Nanobody edits against a tRNA ligase C-terminal domain-containing protein

The target is the His/Gly/Thr/Pro-type tRNA ligase C-terminal domain-containing protein from Clostridium baratii.

Target sequence: MLIIPIGDTVEYCIEVMRCLQESGKRVTVYFEEDSLKKKMNYANKIGASNVILIGEEEIEKNEVKIKNMNSGESKDVDYKLL

Starting nanobody, with residues numbered one by one along the chain: EVQLQASGGGLVQAGGSLRLSCAASGRTSGILASAWFRQAPGKEREFVTAITRFLGSTSYTDSVKGRFTISRDNAKNTVYLEMNSLKPEDTAVYYCATRVLRGSELLGVLISRDYWGQGTQVTVSS

Predicted complex (target, then binder):
């Protein structure tokens, strides 16, 4: 799983990463500003199947969708199931 | 469910000190950050201070900087607010809150939810 900060959100992304790692997930944060192609190549290199984009809007709304690297689709989630 | 219990409030003279505690119980996995808010009679609830769980980064509203200190004990799932040099203007009900990560890759979404305690009264007499 790869977390990509959008804007000034790196600190929040680190808290999320460590929380997920504590639950046993393999998670990394992409810290540098690079092209989308370079970020995707890195995601493939580390075997990440899922990418999470966290911007200021996502933090404010308390919700982030997970993108699947193989299908390119984001999953729809019924909020009532959480 | 996360349940928050705020305690340590009371009556104190101006210039005095109090220490508030916020103990989290129940489903405490996924806590990202904790905060204190306060609400004086007839006013809207206002942010006081926050601390992040892993990095321990803190933020404070301007009116309490240098007088209040937030800290955490992750082993006890408890946050503390040390209040020094108290003023009558600090009189309020103090609420603790936590932001908790919920959801997973199986659901296709990460969600965080905010949980609130009942609050504890702080009264500062002149």
């Amino acid at each position: 799983m790869l977390i990509i900060p959008i804007g000034d959100t790196v600190e929040y992304c680190i808290e999320v990463m460590r929380c997920l790692q504590e639950s046993g997930k393999r998670v990394t944060v992409y810290f540098e500003e690079d092209s989308l192609k370079k970020k995707m190549n890195y995601a493939n290199k580390i075997g990440a199947s899922n990418v999470i984009l966290i911007g200021e809007e996502e933090i404010e709304k308390n919700e982030v969708k997970i993108k699947n690297m193989n299908s390119g689709e984001s999953k729809d989630v019924d909020y009532k199931l959480l | 469910e996360v349940q928050l219990q705020a305690s340590g409030g009371g009556l104190v003279q101006a210039g005095g000190s109090l220490r508030l505690s916020c103990a989290a119980s129940g489903r405490t996995s996924g806590i990202l950050a904790s905060a204190w808010f306060r609400q004086a009679p007839g006013k809207e609830r206002e942010f006081v201070t926050a601390i992040t769980r892993f990095l321990g980064s803190t933020s404070y509203t301007d009116s309490v900087k240098g007088r209040f200190t937030i800290s955490r004990d992750n082993a006890k799932n408890t946050v503390y607010l040390e209040m020094n040099s108290l003023k009558p203007e600090d009189t309020a009900v103090y609420y603790c809150a936590t932001r908790v990560l919920r959801g997973s890759e199986l659901l296709g979404v990460l969600i965080s939810r905010d949980y609130w305690g009942q609050g504890t009264q702080v009264t500062v007499s002149s």

The structures and binding outcomes described here are all computed by a structure prediction model, not measured.

1. The first step makes two edits, L55D + L110F, to the starting design, which serves as the first reference. Leu55, in CDR2, rests against the target's Glu11 and Ile14, and its backbone hydrogen-bonds to Glu15. Leu110, in CDR3, sits against the target's Leu20 and Ile52 and pairs backbone to backbone with Val64. Together the edits rank far worse, and the reference stays as it was. The model doesn't settle on a reliable placement for the pair, so there are no new contacts to read. One likely problem is that Asp55 brings a negative charge close to two target glutamates, but the step can't separate that from the effect of Phe110.

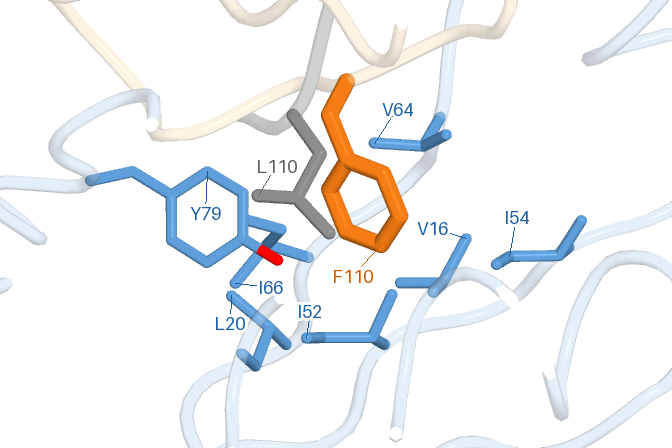
Close-up of L110F, with the old side chain in gray, the new one in orange and target residues including Leu20, Ile52 and Val64 in blue. Only one of the repeated predictions is pictured each time, with dashes for its possible hydrogen bonds; some don't hold up in repeat predictions, and the text doesn't count them.

2. Position 55 changes again, this time alone and to the opposite charge: L55K. The leucine being replaced is the same one, lying against Glu11 and Ile14. Predicted affinity is much lower, and the reference is kept. Again the model gives no dependable pose. Lysine could in principle attract the nearby glutamates, so charge repulsion can't be the problem here. The likelier reason is that a charged side chain is a poor substitute for leucine's greasy one beside Ile14.

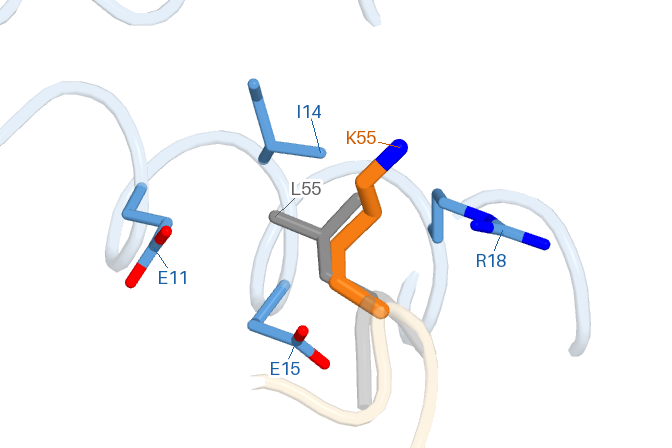
Close-up of L55K, laid onto the earlier design's pose, with the target's Glu11, Ile14, Glu15 and Arg18.

3. This step joins L32V + L110Y. Leu32, in CDR1, nestles against the target's Tyr12, Glu15, Val16 and Cys19, while Leu110 holds the contacts described in step 1. The combination is expected to hurt binding badly, so neither edit is carried forward. No trustworthy pose comes back. Valine is smaller than leucine and may fill less of the space at 32, while tyrosine adds bulk and a polar group at 110. The step doesn't show which matters more.

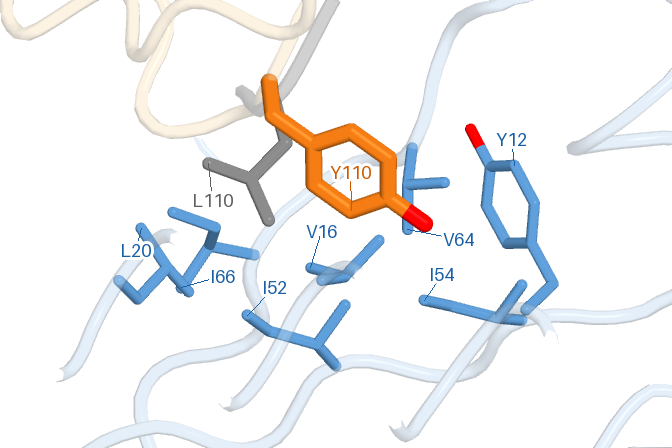
Close-up of L110Y, laid onto the earlier design's pose, with target residues including Leu20, Ile52 and Val64.

4. A single edit, S112N, comes next. Ser112, late in CDR3, pairs backbone to backbone with the target's Asn62 and also hydrogen-bonds to it through its side chain. The edit is predicted to boost binding, and the design carrying Asn112 becomes the reference. Asn112 keeps the backbone pairing, hydrogen-bonds to both Tyr12 and Asn62, and rests against Asn62. Nearby, the binder's Leu101 gains contact with the target's Val16. Asparagine's longer polar side chain probably reaches a partner that serine's can't.

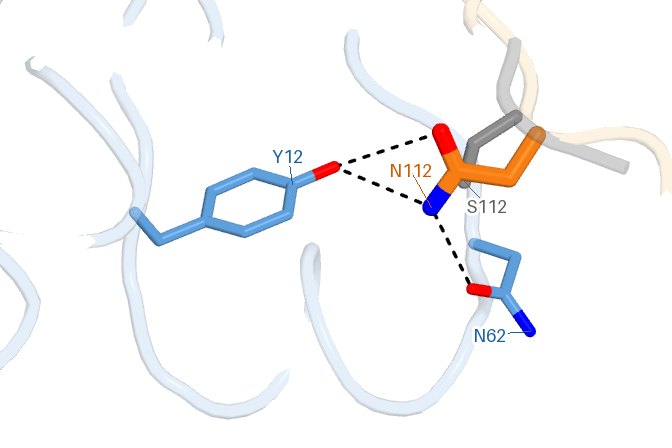
Close-up of S112N, with the target's Tyr12 and Asn62.

5. With Asn112 in place, the edits are L32P + I111Y. Leu32 still sits against Tyr12, Glu15, Val16 and Cys19. Ile111, in CDR3, lies against the target's Glu63. The pair is computed to be strongly unfavorable, and the reference doesn't change. The model offers no clear pose. Proline is smaller and stiffer than leucine, which may cost contact at 32, but the large tyrosine at 111 could equally be to blame.

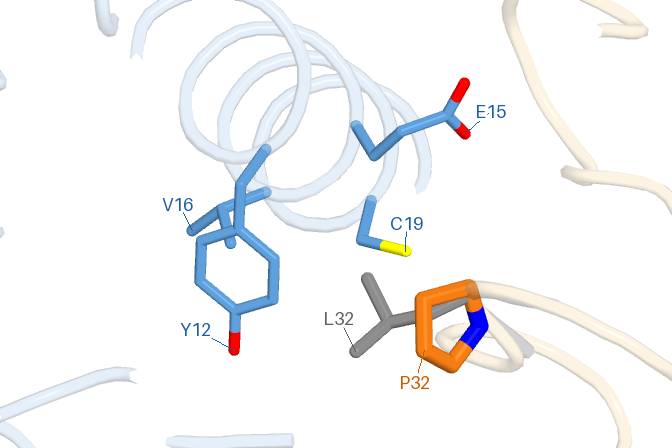
Close-up of L32P, laid onto the earlier design's pose, with the target's Tyr12, Glu15, Val16 and Cys19.

6. Here the edits are L32M + N112F. Leu32 has the contacts just given, and Asn112 has the hydrogen bonds to Tyr12 and Asn62 gained in step 4. Predicted affinity is about the same, so the reference stays. Met32 keeps Tyr12, Val16 and Cys19 but not Glu15. Phe112 keeps its backbone pairing with Asn62 and lies against Val16, Asn62 and Val64, without the side-chain hydrogen bonds. Elsewhere, Arg99 gains a hydrogen bond to the backbone of Ile59, and Leu101 exchanges Val16 for Cys19. Leu55 loses Glu15, and Leu110 no longer rests against Val64. The new greasy contact may roughly balance the lost polar contact.

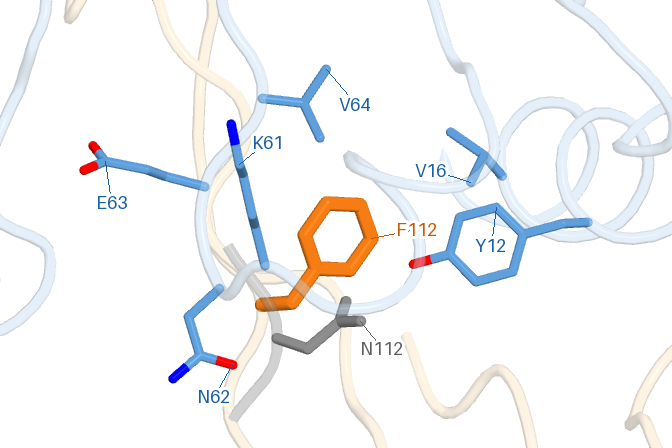
Close-up of N112F, with target residues including Tyr12, Val16, Asn62 and Val64.

7. The edits are R99L + N112A. Arg99, in CDR3, hydrogen-bonds to the target's Asn62, the same residue that Asn112 engages. The pair ranks far worse, and both original residues remain. There is no reliable pose to inspect. Neither leucine nor alanine has a side chain that can hydrogen-bond, so the polar contacts around Asn62 are probably lost, though the cost of each edit is unknown.

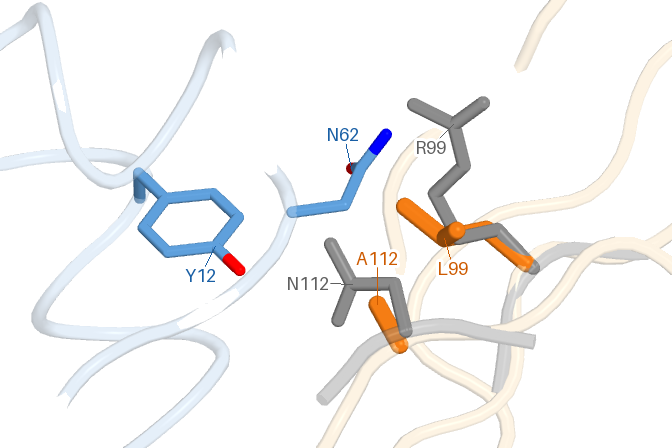
Close-up of R99L + N112A, laid onto the earlier design's pose, with the target's Tyr12 and Asn62.

8. Two CDR3 residues become slightly smaller: L107V + I111V. In the reference, Leu107 only grazes the target's Ser74, and Ile111 lies against Glu63. This step ranks better, and both valines are carried forward with Asn112. Val107 now sits against Leu82, and Val111 against Tyr79 and Leu82. The slimmer side chains may let this stretch settle on a greasier patch, but the two edits arrive together, so neither can be credited alone.

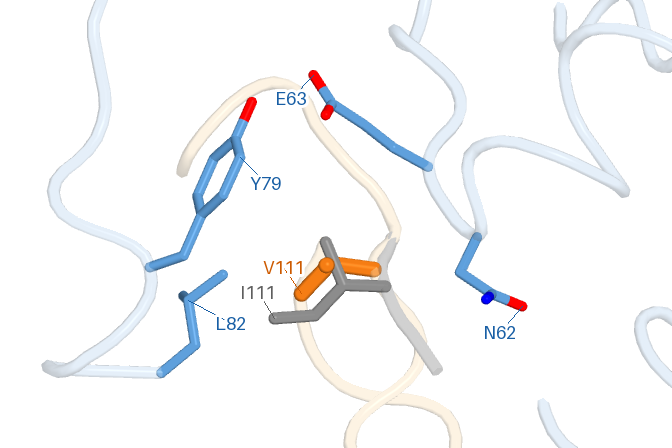
Close-up of I111V, with the target's Asn62, Glu63, Tyr79 and Leu82.

9. Position 32 returns as a single edit, L32Y. In the new reference, Leu32 rests against the target's Glu15, Val16 and Cys19. The edit is expected to hurt binding severely and isn't kept. The model can't place the complex with confidence. Tyrosine is larger than leucine and carries a polar hydroxyl, so it may fit poorly where leucine sits snugly.

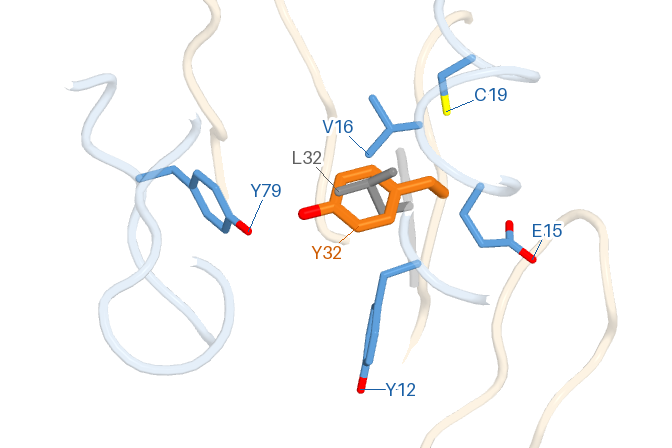
Close-up of L32Y, with target residues including Tyr12, Glu15, Val16 and Cys19.

10. Next is R99W on its own. Arg99 still hydrogen-bonds to the target's Asn62. Predicted affinity falls a long way, and arginine stays. No dependable pose emerges. Tryptophan gives up arginine's charge and most of its polar character, which probably weakens the link to Asn62. Unlike step 7, this result belongs to position 99 alone.

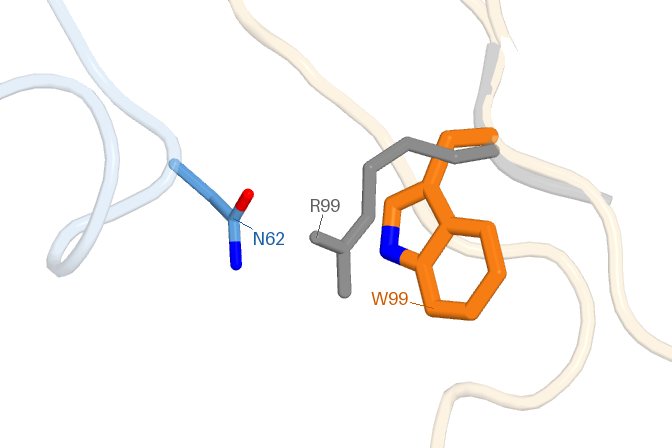
Close-up of R99W, laid onto the earlier design's pose, with the target's Asn62.

11. Both edits here are conservative: R53K + L101I. Arg53, in CDR2, forms a salt bridge with the target's Glu22, and its backbone hydrogen-bonds to Glu15. Leu101, in CDR3, lies against Val16 and Leu20. Even so, the pair is predicted to diminish binding greatly, and the reference holds. Lys53 keeps the salt bridge but not the backbone hydrogen bond, and Ile101 touches Val16 and Cys19 instead of Leu20. Further away, Glu105 loses its salt bridge with Lys25, Val109 loses Val77, and Val107 trades Leu82 for Tyr79. These scattered losses fit a poorer interface, but they don't show which edit starts them.

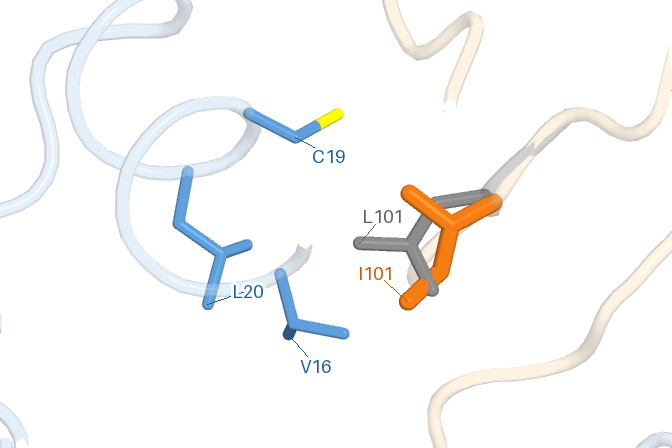
Close-up of L101I, with the target's Val16, Cys19 and Leu20.

12. The edits are S104F + V111I. Ser104, in CDR3, comes only marginally near the target's Ile66, while Val111 sits against Tyr79 and Leu82. The result is computed to be highly unfavorable, so Ser104 and Val111 stay. Yet Phe104 gains contact with Leu82, and Ile111 touches Glu63 as well as Tyr79 and Leu82. The listed contacts grow rather than shrink, so they don't explain the drop.

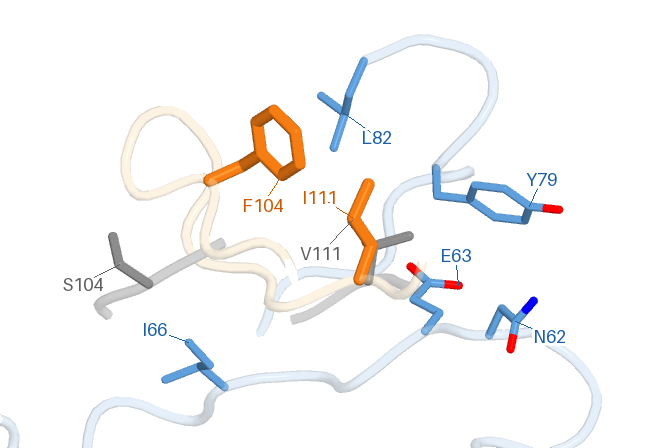
Close-up of S104F + V111I, with target residues including Glu63, Ile66, Tyr79 and Leu82.

13. This step pairs L55H + R113K. Leu55 now rests against Glu11, Ile14 and Glu15, with its backbone hydrogen bond to Glu15 intact. Arg113, at the end of CDR3, is only loosely near the target's Tyr79, Lys80 and Leu82. The pair ranks far worse, and the reference is unchanged. The pose is too uncertain to interpret. Histidine is more polar than leucine and probably replaces its greasy contact poorly, though R113K can't be ruled out as a contributor.

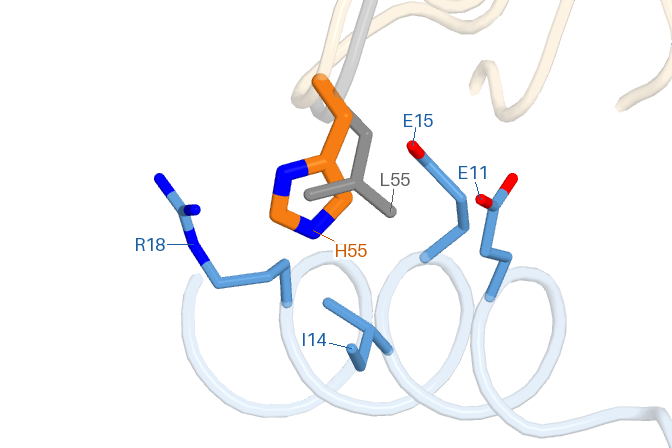
Close-up of L55H, laid onto the earlier design's pose, with the target's Glu11, Ile14, Glu15 and Arg18.

14. T52E is made alone. Thr52, in CDR2, hydrogen-bonds to the target's Glu15 and lies against it. Predicted affinity is far lower, and threonine is retained. The model finds no convincing pose. The likely reason is simple: Glu52 would place one negative charge beside another.

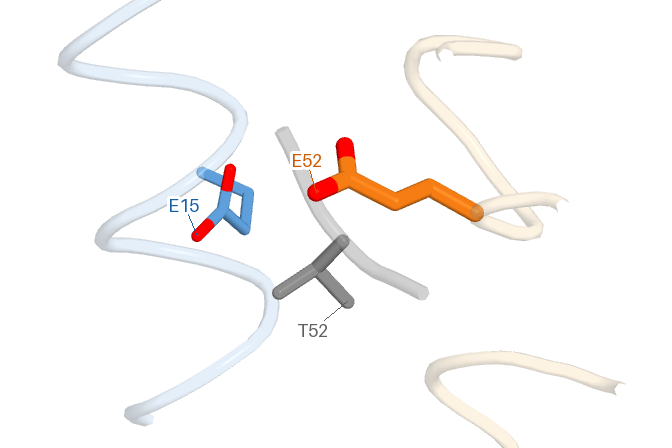
Close-up of T52E, with the target's Glu15.

15. Another single edit, E105W, removes a charge. Glu105, in CDR3, forms a salt bridge with the target's Lys25 and rests against Ile66. The edit is expected to hurt considerably, and Glu105 remains. Trp105 instead lies against Tyr79 and Lys80, and the binder's Arg27 gains a hydrogen bond to the backbone of Leu82. In exchange, Val107 loses Leu82, Val109 loses Val77, and Leu110 loses Leu20. The bulky tryptophan seems to draw contact away from its neighbors as well as giving up the salt bridge.

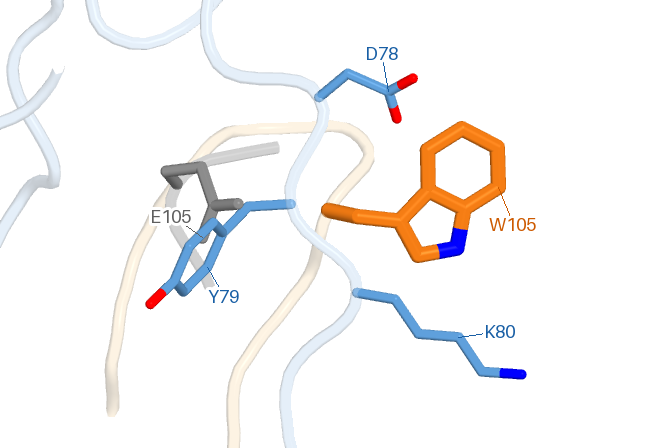
Close-up of E105W, with the old binder laid onto the new pose and the target's Asp78, Tyr79 and Lys80.

16. The next edit is F54D. Phe54, in CDR2, spreads over the target's Glu15, Arg18 and Cys19, and its backbone hydrogen-bonds to Glu15. The change ranks much worse, and phenylalanine stays. No firm pose is available. Aspartate is small and charged, so it probably can't replace the broad aromatic surface.

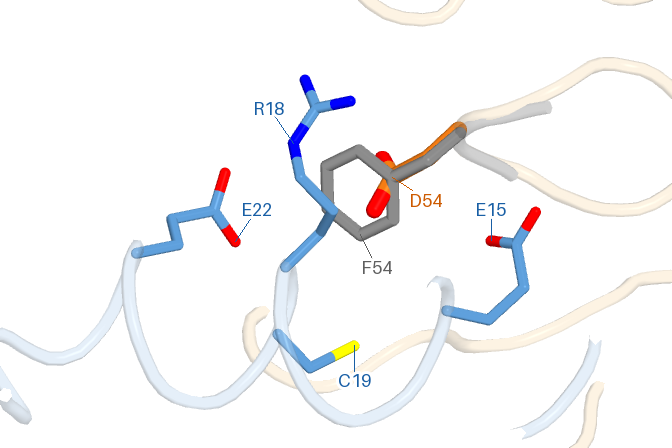
Close-up of F54D, laid onto the earlier design's pose, with the target's Glu15, Arg18, Cys19 and Glu22.

17. The edits are I31V + T52R. Ile31, in CDR1, makes only slight contact with the target's Cys19, and Thr52 has the Glu15 contacts described in step 14. The pair is predicted to diminish binding, by a plain margin rather than a drastic one, and isn't adopted. Val31 stays as marginal as Ile31. Arg52 forms a salt bridge with Glu11 and lies against Glu11 and Glu15, but the hydrogen bond to Glu15 is gone. Leu101 leaves Val16 and Leu20 for Leu82, and Glu105 loses its salt bridge with Lys25. Arg27 gains a hydrogen bond to the backbone of Leu82, and Val107 gains Lys75. The new salt bridge apparently doesn't repay the losses.

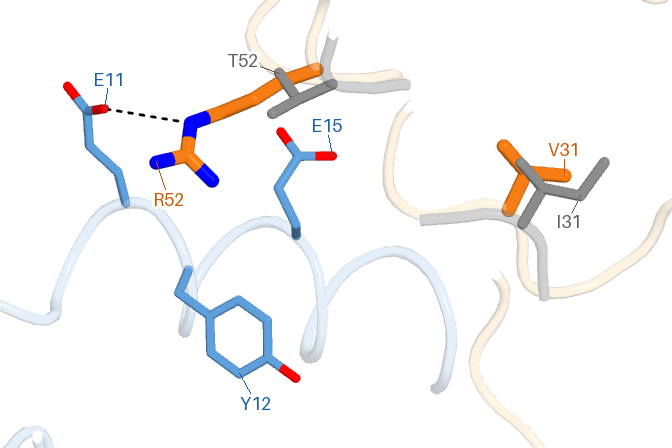
Close-up of I31V + T52R, with the target's Glu11, Tyr12 and Glu15.

18. T52R appears again, now with L101Y. Thr52 is as before, and Leu101 lies against the target's Val16 and Leu20. Predicted affinity is far lower, and the reference stands. The model gives no clear pose. Tyrosine is bulkier and more polar than leucine, which may suit this greasy spot badly, but the shared step leaves the blame undivided.

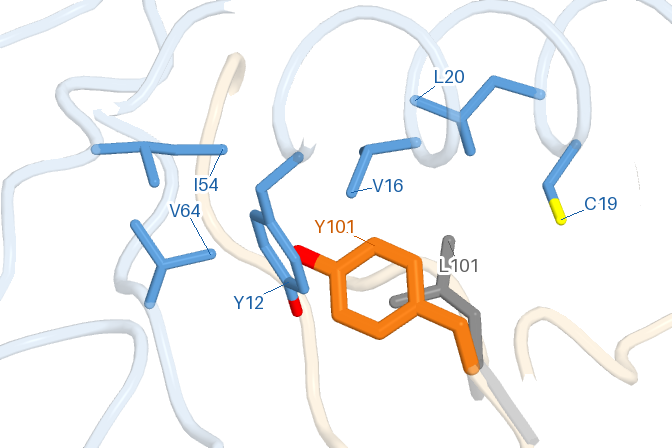
Close-up of L101Y, laid onto the earlier design's pose, with target residues including Val16, Cys19 and Leu20.

The overall best is therefore the design from step 8, which carries S112N + L107V + I111V. It ranks far better than the starting design, and the model is moderately confident in its interface.

Final nanobody sequence: EVQLQASGGGLVQAGGSLRLSCAASGRTSGILASAWFRQAPGKEREFVTAITRFLGSTSYTDSVKGRFTISRDNAKNTVYLEMNSLKPEDTAVYYCATRVLRGSELVGVLVNRDYWGQGTQVTVSS

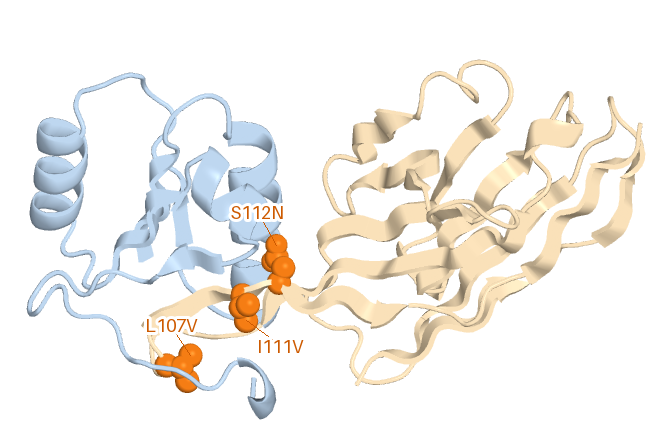
The whole final complex, with the target in pale blue, the binder in pale orange, and the side chains at 107, 111 and 112 as orange spheres.

What does this target want from a binder? The predictions favor greasy side chains facing its helix. Leucine at 55 is the clearest case: lysine alone ranks far worse, and aspartate and histidine do too, though in pairs. Leucine also suits 32, where tyrosine alone is strongly unfavorable. Valine and proline fail there in pairs, while methionine appears in a pair that breaks even. Phenylalanine suits 54, and aspartate does not. Leucine at 101 and 110 looks worth keeping, but every test there is a shared one.

Around this greasy core, polar partners need matching. The target's Glu11, Glu15 and Glu22 make added negative charge risky, as T52E suggests. Positive charge is no automatic cure, since both pairs containing T52R also rank lower. Small, polar threonine is the best choice seen at 52. Arginine at 53 meets Glu22, but lysine there is tested only alongside another edit. Arginine at 99 and glutamate at 105 each lose badly when replaced by tryptophan alone.

Along the target's 62–66 stretch, CDR3 pairs through its backbone at 108, 110 and 112. Asparagine at 112 is favored over serine, and phenylalanine there comes out even in a pair. Valines at 107 and 111 are favored together, and larger residues at 111 appear only in pairs that rank far worse. Positions 31, 104 and 113 touch little, and their own effects remain unresolved.